# Exploring substitutions in a minibinder against a DUF4468 domain-containing protein

The surface that the binder covered on its target, a DUF4468 domain-containing protein, was made of loops. They displayed a tryptophan, a tyrosine and several aliphatic side chains, along with acidic residues, an arginine and backbone groups available for hydrogen bonding. The binder was a helical miniprotein of 89 residues. All structures and binding effects described here were computed rather than measured.

Target sequence: MKRLLTFTLLVFLSLFAFAQQKPEPFGLKLGISTKEETMNVIAKEGGRVVDSGYKVIKGDVVNPNVEGVVVRRLPVDNLVSATFWFFKGKLYKIEYLFPLSMEKEEFYMVYEQLKKKYGNPRRYVRPYLADGIAEWNFGDVRMSLIAPWVSRSMYLIYEHTPTAREVERSDQEVFDKETAKPKRGL

Starting binder sequence: DDDEEALRRFLRFVRRQVRDYEAALAASGASPDSALGRRLRFLRALLRWLENDGREGVEELSPADRRFFAIVMEDIYPEVLRAIERRRR

Co-folded model of the target and the binder:
């Protein structure tokens, strides 16, 4: 009887979390929004593209299926930059870069805003005697706030996890194909 | 000047971190090879380096920790490194 009640509660909480409150920064939907839609939103929000290109993976190999766009001036408090990652033209990852002081106030400030909006994280480690980590799972989207032990940078990452796994496979395929080529002069 | 002020602030922070890590290690009973123990060794070496104007303190660090030390001083806190270098002149 207790196992049935526990199982029912876990299923209910899972359905509730899955159906509610996926992060959609600027209305963008991870795993769904296209690059064109994302670029239009960036322009509408006053963002300035400062870099773009294909992902460079191990051994300086380029993966043409994965493109990153680095943006500044988005209306997010204290944001240094944002990187939007696309797999075959669909948005799958957003990386925000924030400044981080020695006292780590920026982590706590952003953490409290995220907690207020999305509830308690699945994992929380204070950035005091360890790397700071706060992680939320929303079904197929993971949101992670990361404050490394010694750094002037803090990261907030939104990731569509099924597509991220496809990207890992694509990276490996591209790397394997490139490294199988005969080396001229050997 | 601004680099000297950055050094004084950083030194106060590192001293506090060493004290807090020592207390945490003692209270937890964690091994010297734990994450706490490794970080404390790094912080102690960094503190010694700061207090001796960069003349000593890092020779005890592993190669990996020396690489991390270089990142910290050269890339993360270059203004502190500049202040140390000025003191050595």
């Amino acid at each position: 009887m207790k196992r049935l009640l526990t199982f029912t509660l876990l299923v209910f909480l899972s359905l509730f979390a899955f159906a509610q409150q996926k992060p959609e920064p600027f209305g963008l939907k991870l795993g769904i929004s296209t690059k064109e839609e994302t670029m239009n939103v960036i322009a509408k929000e006053g963002g300035r593209v400062v870099d773009s290109g294909y992902k460079v993976i191990k051994g300086d190999v380029v993966n043409p299926n994965v493109e990153g766009v680095v943006v500044r001036r988005l209306p997010v408090d204290n944001l240094v930059s944002a990187t939007f990652w696309f797999f075959k033209g669909k948005l799958y990852k957003i990386e925000y870069l924030f400044p981080l002081s020695m006292e780590k106030e920026e982590f706590y400030m952003v953490y409290e805003q995220l907690k207020k909006k999305y509830g308690n994280p699945r994992r929380y480690v204070r950035p005091y005697l360890a790397d700071g980590i706060a992680e939320w799972n929303f079904g197929d989207v993971r949101m992670s706030l990361i404050a490394p032990w010694v750094s002037r940078s803090m990261y907030l990452i939104y990731e569509h996890t099924p597509t991220a796994r496809e990207v890992e496979r694509s990276d490996q395929e591209v790397f394997d194909k490139e490294t199988a080529k005969p080396k001229r002069g050997l | 000047d601004d680099d000297e002020e950055a050094l004084r602030r950083f030194l106060r922070f590192v001293r506090r971190q060493v004290r807090d890590y020592e207390a945490a290690l003692a209270a937890s009973g964690a091994s010297p090879d734990s994450a706490l123990g490794r970080r404390l060794r790094f912080l102690r070496a960094l503190l010694r380096w700061l207090e001796n104007d960069g003349r000593e303190g890092v020779e005890e660090l592993s190669p990996a920790d020396r690489r991390f030390f270089a990142i910290v001083m050269e890339d993360i806190y270059p203004e502190v490194l500049r202040a140390i270098e000025r003191r050595r002149r």

In the starting model, the target's W149 was surrounded by binder residues Y21, R39, F42, L43 and F68. The binder's first helix also covered target M102 and Y128, while its third lay against target V150. Salt bridges joined binder R9, R39 and E79 to target E103, D131 and R152, respectively.

Each candidate was made from, and compared with, the best design up to that point, called the template.

## Candidate 1: R to K at position 39 and Y to H at position 77

This pair of substitutions was predicted to weaken binding greatly. In the template, R39 on helix 2 formed a salt bridge with target D131, hydrogen-bonded to the backbone of L129 and rested against A130 and W149. Binder Y77, in a loop, touched target M102 and R152.

The candidate could not be placed reliably on the target. Lysine keeps the charge but lacks arginine's flat guanidinium group, and histidine is smaller and more polar than tyrosine, so either change may have contributed.

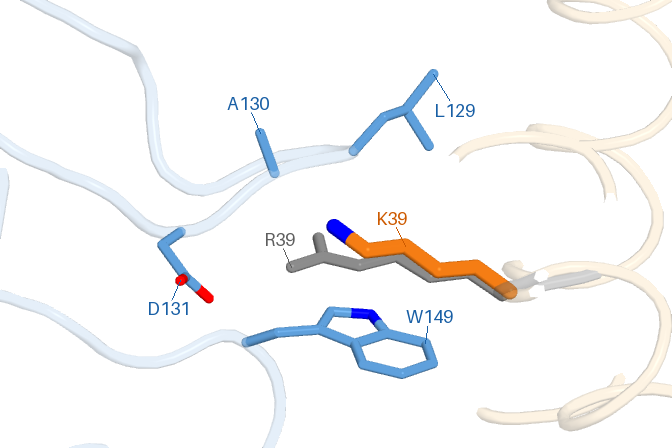
R to K at position 39, overlaid on the template's pose, with the old side chain in gray, the new one in orange and target L129, A130, D131 and W149 in blue. Dashes in these pictures mark polar contacts in a single prediction; the discussion ignores those that don't recur across predictions.

## Candidate 2: E to R at position 79

Reversing this charge on helix 4 was computed to be highly unfavorable. Binder E79 had formed a salt bridge with target R152. The new arrangement was uncertain, but an arginine here would probably replace that attraction with repulsion.

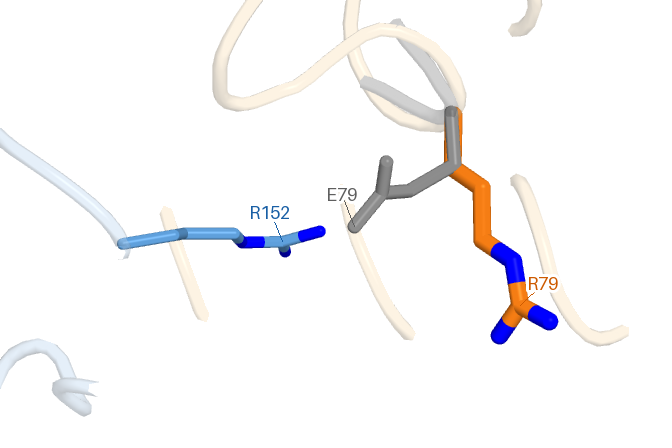
E to R at position 79, overlaid on the template's pose beside target R152.

## Candidate 3: D to E at position 20 and F to L at position 68

This candidate was expected to be a weaker binder. D20 on helix 1 had touched and hydrogen-bonded to target Y128, while F68 on helix 3 lay against target W149 and V150.

No dependable model of the new contacts emerged. Glutamate's extra methylene might misplace the hydrogen bond, and leucine might cover less surface than an aromatic ring, but the effects could not be separated.

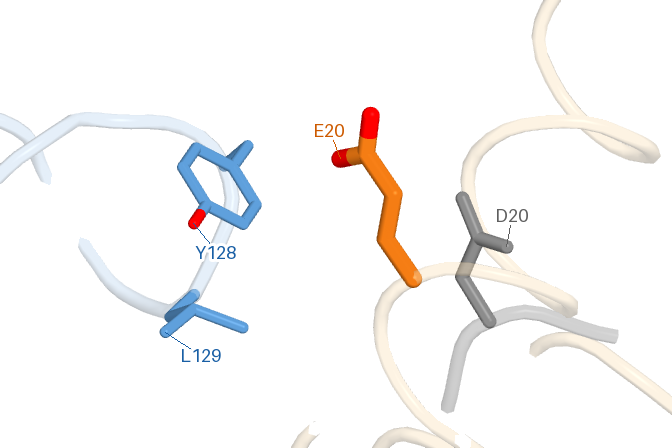
D to E at position 20, with target Y128 and L129.

## Candidate 4: F to M at position 42

Methionine at this helix 2 position was predicted to destabilize the complex, so the starting design remained the template. F42 had contacted target W149, whereas the methionine's placement was unresolved. Both residues are hydrophobic, which suggests that the ring's shape or rigidity mattered beside the tryptophan.

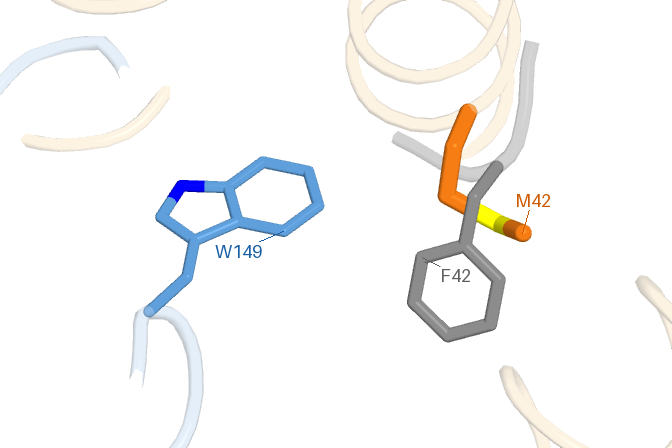
F to M at position 42, beside target W149.

## Candidate 5: Y to F at positions 21 and 77

Removing both hydroxyl groups was predicted to strengthen binding, and this candidate became the template. On helix 1, F21 still lay against target L129 and W149 but gave up tyrosine's hydrogen bonds to the L129 backbone and to W149. Binder Q17 gained a hydrogen bond to W149. In the loop, F77 preserved the contacts with target M102 and R152.

An interfacial hydroxyl must shed water, and its hydrogen bonds do not always repay that cost. That may have applied here, although this comparison could not credit either substitution alone.

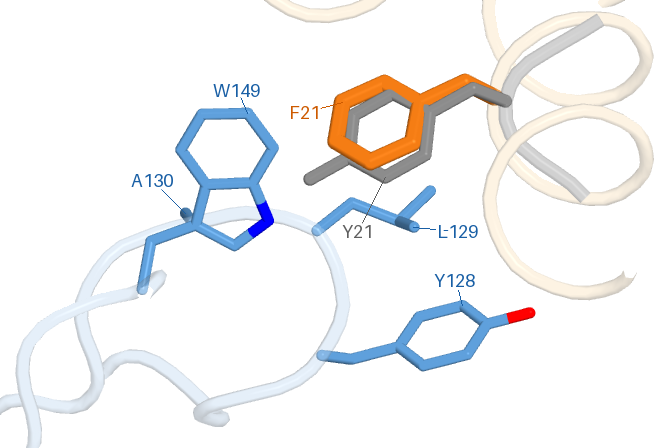
Y to F at position 21, with target Y128, L129, A130 and W149.

## Candidate 6: F to Y at position 21 and L to Q at position 43

Together, these substitutions were computed to be strongly unfavorable. Y21 recovered its hydrogen bonds but no longer packed against target W149, and binder Q17 lost its bond to that tryptophan. On helix 2, Q43 touched W149 as leucine had, and R39 gained contact with target A130.

Placing a polar amide against the indole ring may have been costly, and the restored hydroxyl may have added to the penalty.

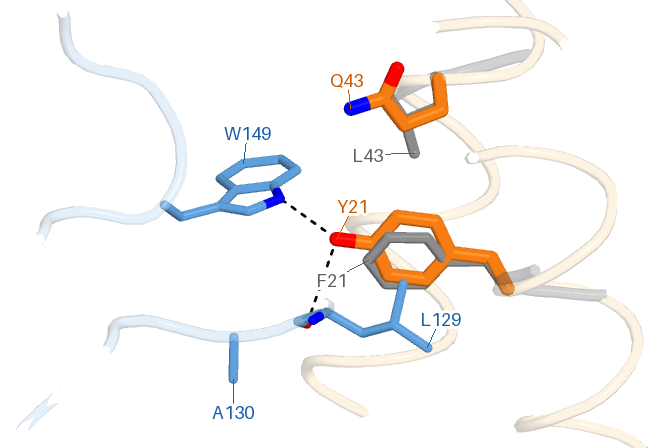
F to Y at position 21 and L to Q at position 43, with target L129, A130 and W149.

## Candidate 7: F to K at position 42 and F to T at position 77

A much weaker binder was expected from this combination. In the template, F42 only grazed target W149, while F77 rested on target M102 and R152. The candidate had no trustworthy docked position. Exchanging aromatic rings for a charged chain and a small polar group plausibly removed useful hydrophobic surface, or disturbed the binder's own packing.

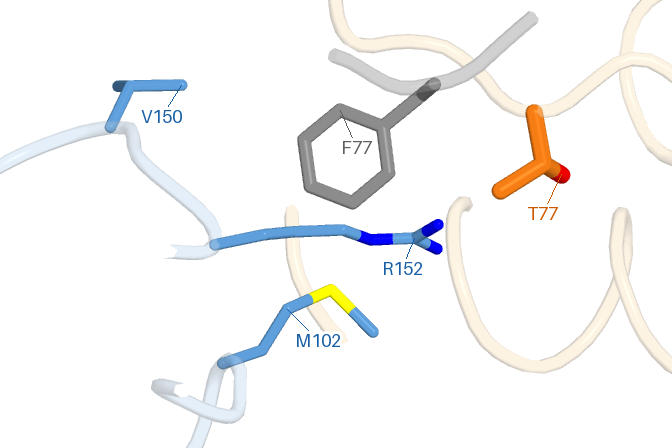
F to T at position 77, overlaid on the template's pose near target M102, V150 and R152.

## Candidate 8: R to H at position 39

This single substitution was predicted to destabilize the complex severely. R39 had linked the target's L129 backbone, D131 and W149, and the modelling could not establish where histidine would sit. Being shorter and mostly neutral, histidine probably could not reproduce arginine's combination of reach and hydrogen bonding.

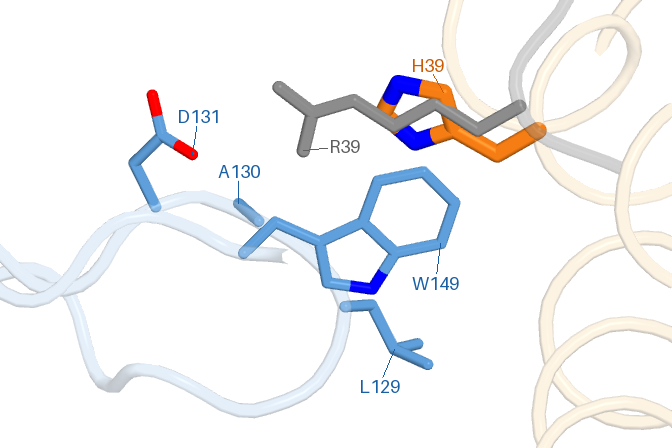
R to H at position 39, with target L129, A130, D131 and W149.

## Candidate 9: L to I at position 25

Isoleucine here was computed to be favorable and was carried forward. Neither side chain at this helix 1 position made persistent contact with the target, so the contacts did not explain the gain. An indirect effect on helix packing was one possibility.

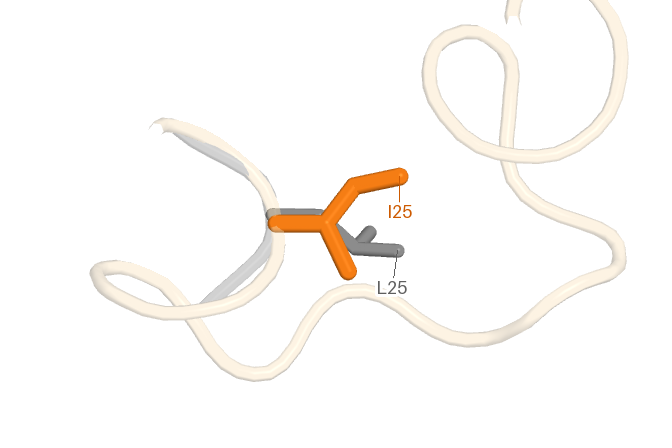
L to I at position 25, with no target residue near enough to be drawn.

## Candidate 10: R to F at position 39 and E to R at position 79

These substitutions were predicted to weaken binding sharply. The template's R39 hydrogen-bonded to the target's L129 backbone and leaned on W149, while its E79 paired with target R152.

Although the new contacts were undetermined, a phenylalanine side chain cannot donate that hydrogen bond, and the charge reversal had already fared poorly on its own.

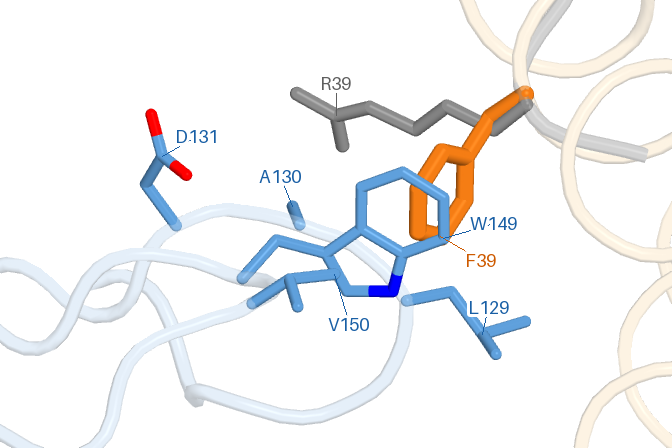
R to F at position 39, overlaid on the template's pose with target L129, A130, D131, W149 and V150.

## Candidate 11: V to I at position 18 and E to D at position 79

The resulting candidate was expected to be a stronger binder and became the template. D79 kept the salt bridge to target R152 with a shorter side chain. Position 18, on helix 1, had no lasting target contact before or after. Elsewhere, binder R39 gained contact with target A130, while binder F10 and F77 lost contact with target M102, and binder I76 with target V150.

Aspartate may sacrifice less flexibility in forming the bridge, or isoleucine may improve internal packing. The contacts did not settle the question.

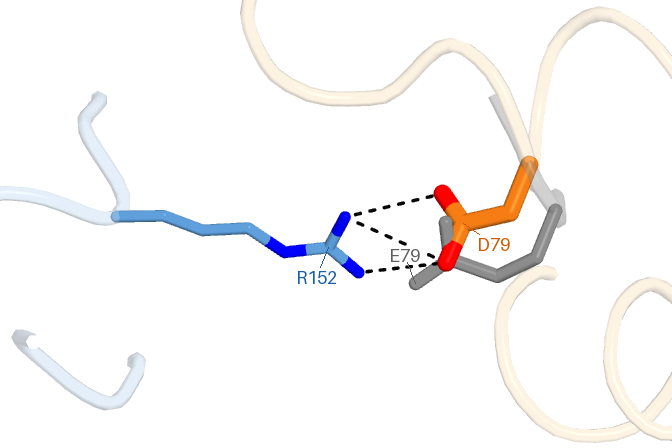
E to D at position 79, beside target R152.

## Candidate 12: L to K at position 43

Introducing lysine was predicted to destabilize the complex. K43 still touched target W149, but binder Q17 and F68 lost their interactions with that residue, and binder L36 parted from target L129. Binder R9, F10 and F13 gained contacts with target E103, M102 and Y128, respectively.

Those gains apparently did not offset a charge beside the tryptophan. As with glutamine earlier, the result suggested a preference for a nonpolar residue here.

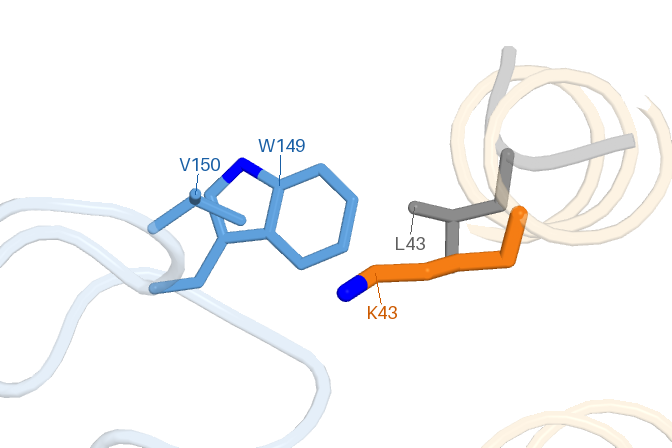
L to K at position 43, with target W149 and V150.

## Candidate 13: F to L at position 42 and F to V at position 77

This pair was computed to be very unfavorable. F42 had lain against target W149 and F77 against target R152, and the candidate's binding geometry remained uncertain. Both replacements were hydrophobic, so ring size or shape probably mattered at one or both positions.

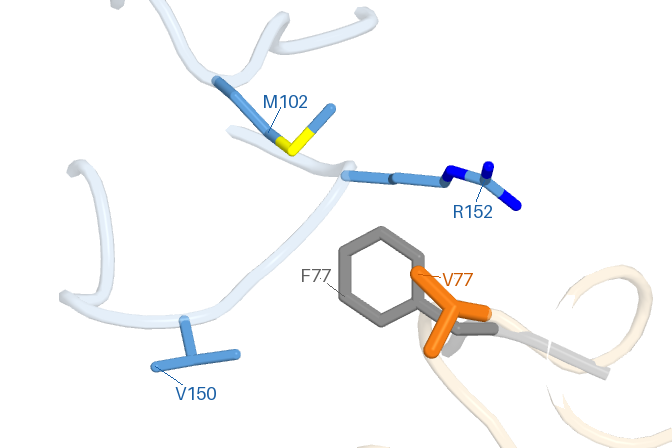
F to V at position 77, overlaid on the template's pose near target M102, V150 and R152.

## Candidate 14: F to Y at position 21

Restoring this hydroxyl alone was predicted to weaken binding. Y21 kept the ring's contacts and again hydrogen-bonded to the target's L129 backbone and W149. Binder R39 regained its salt bridge with target D131, and binder F77 its contact with target M102. However, binder Q17 lost a hydrogen bond to the target's Y128 backbone, and binder L36 and R39 lost contact with target L129 and A130, respectively.

This comparison isolated the preference for phenylalanine. The hydroxyl may have cost more in desolvation and local rearrangement than its bonds returned.

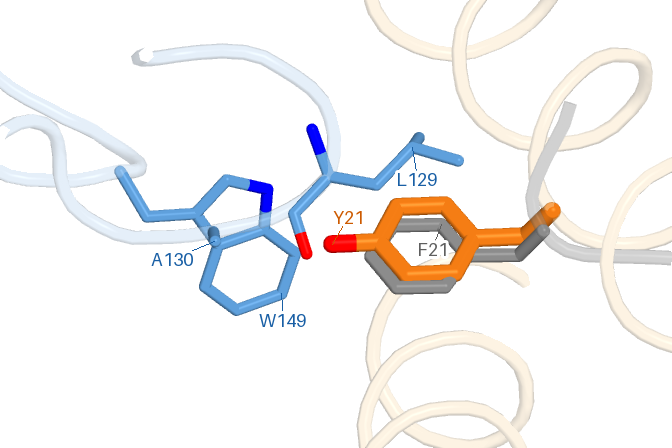
F to Y at position 21, with target L129, A130 and W149.

## Candidate 15: R to F at position 39 and I to Y at position 76

With these aromatic replacements, the candidate was expected to be a far weaker binder. R39 had bonded to the target's L129 backbone and touched A130 and W149. I76, on helix 3, had contacted target S151 and R152, with a backbone hydrogen bond to the latter.

No reliable complex was obtained. Losing arginine's hydrogen bond, crowding by the bulkier tyrosine, or both could have been responsible.

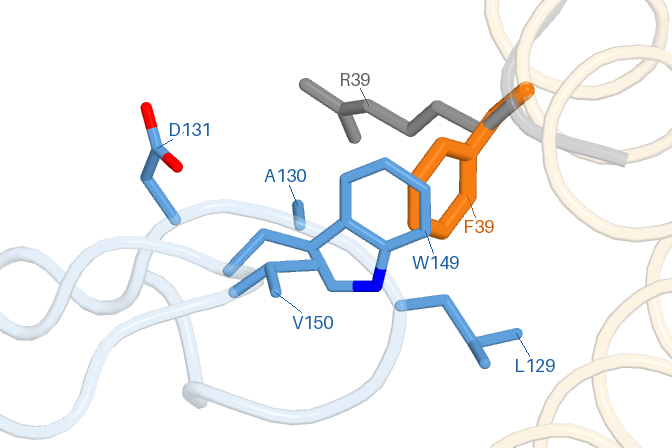
R to F at position 39, overlaid on the template's pose with target L129, A130, D131, W149 and V150.

## The resulting design

Candidate 11 was the best overall and was expected to be a much stronger binder than the starting design, with a confidently modelled interface. It carried V to I at position 18, Y to F at positions 21 and 77, L to I at position 25, and E to D at position 79.

Final binder sequence: DDDEEALRRFLRFVRRQIRDFEAAIAASGASPDSALGRRLRFLRALLRWLENDGREGVEELSPADRRFFAIVMEDIFPDVLRAIERRRR

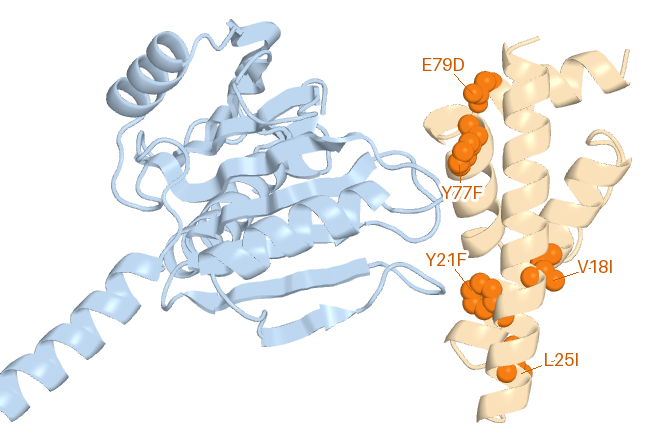
The whole final complex, with the target in pale blue, the binder in pale orange and side chains that differ from the start as orange spheres.

## What this target wants from a binder

The predictions favored a hydrophobic enclosure for target W149, with phenylalanine at binder positions 21 and 42 and leucine at 43, alongside F68. They favored arginine at 39, reaching the target's L129 backbone, and an acidic residue at 79, facing target R152. Binder Q17 and D20 supplied hydrogen bonds around target Y128, while binder F13, L36 and V72 covered target M102, L129 and V150. Away from the contacts, isoleucine was preferred at 25. Support for I18, D20, F68, I76, F77 and aspartate over glutamate at 79 came only from paired substitutions.

The predictions argued against replacing R39, putting a positive charge at 79, making position 43 polar, or removing the rings at 42 and 77. They also disfavored tyrosine at 21, despite the hydrogen bonds it offered.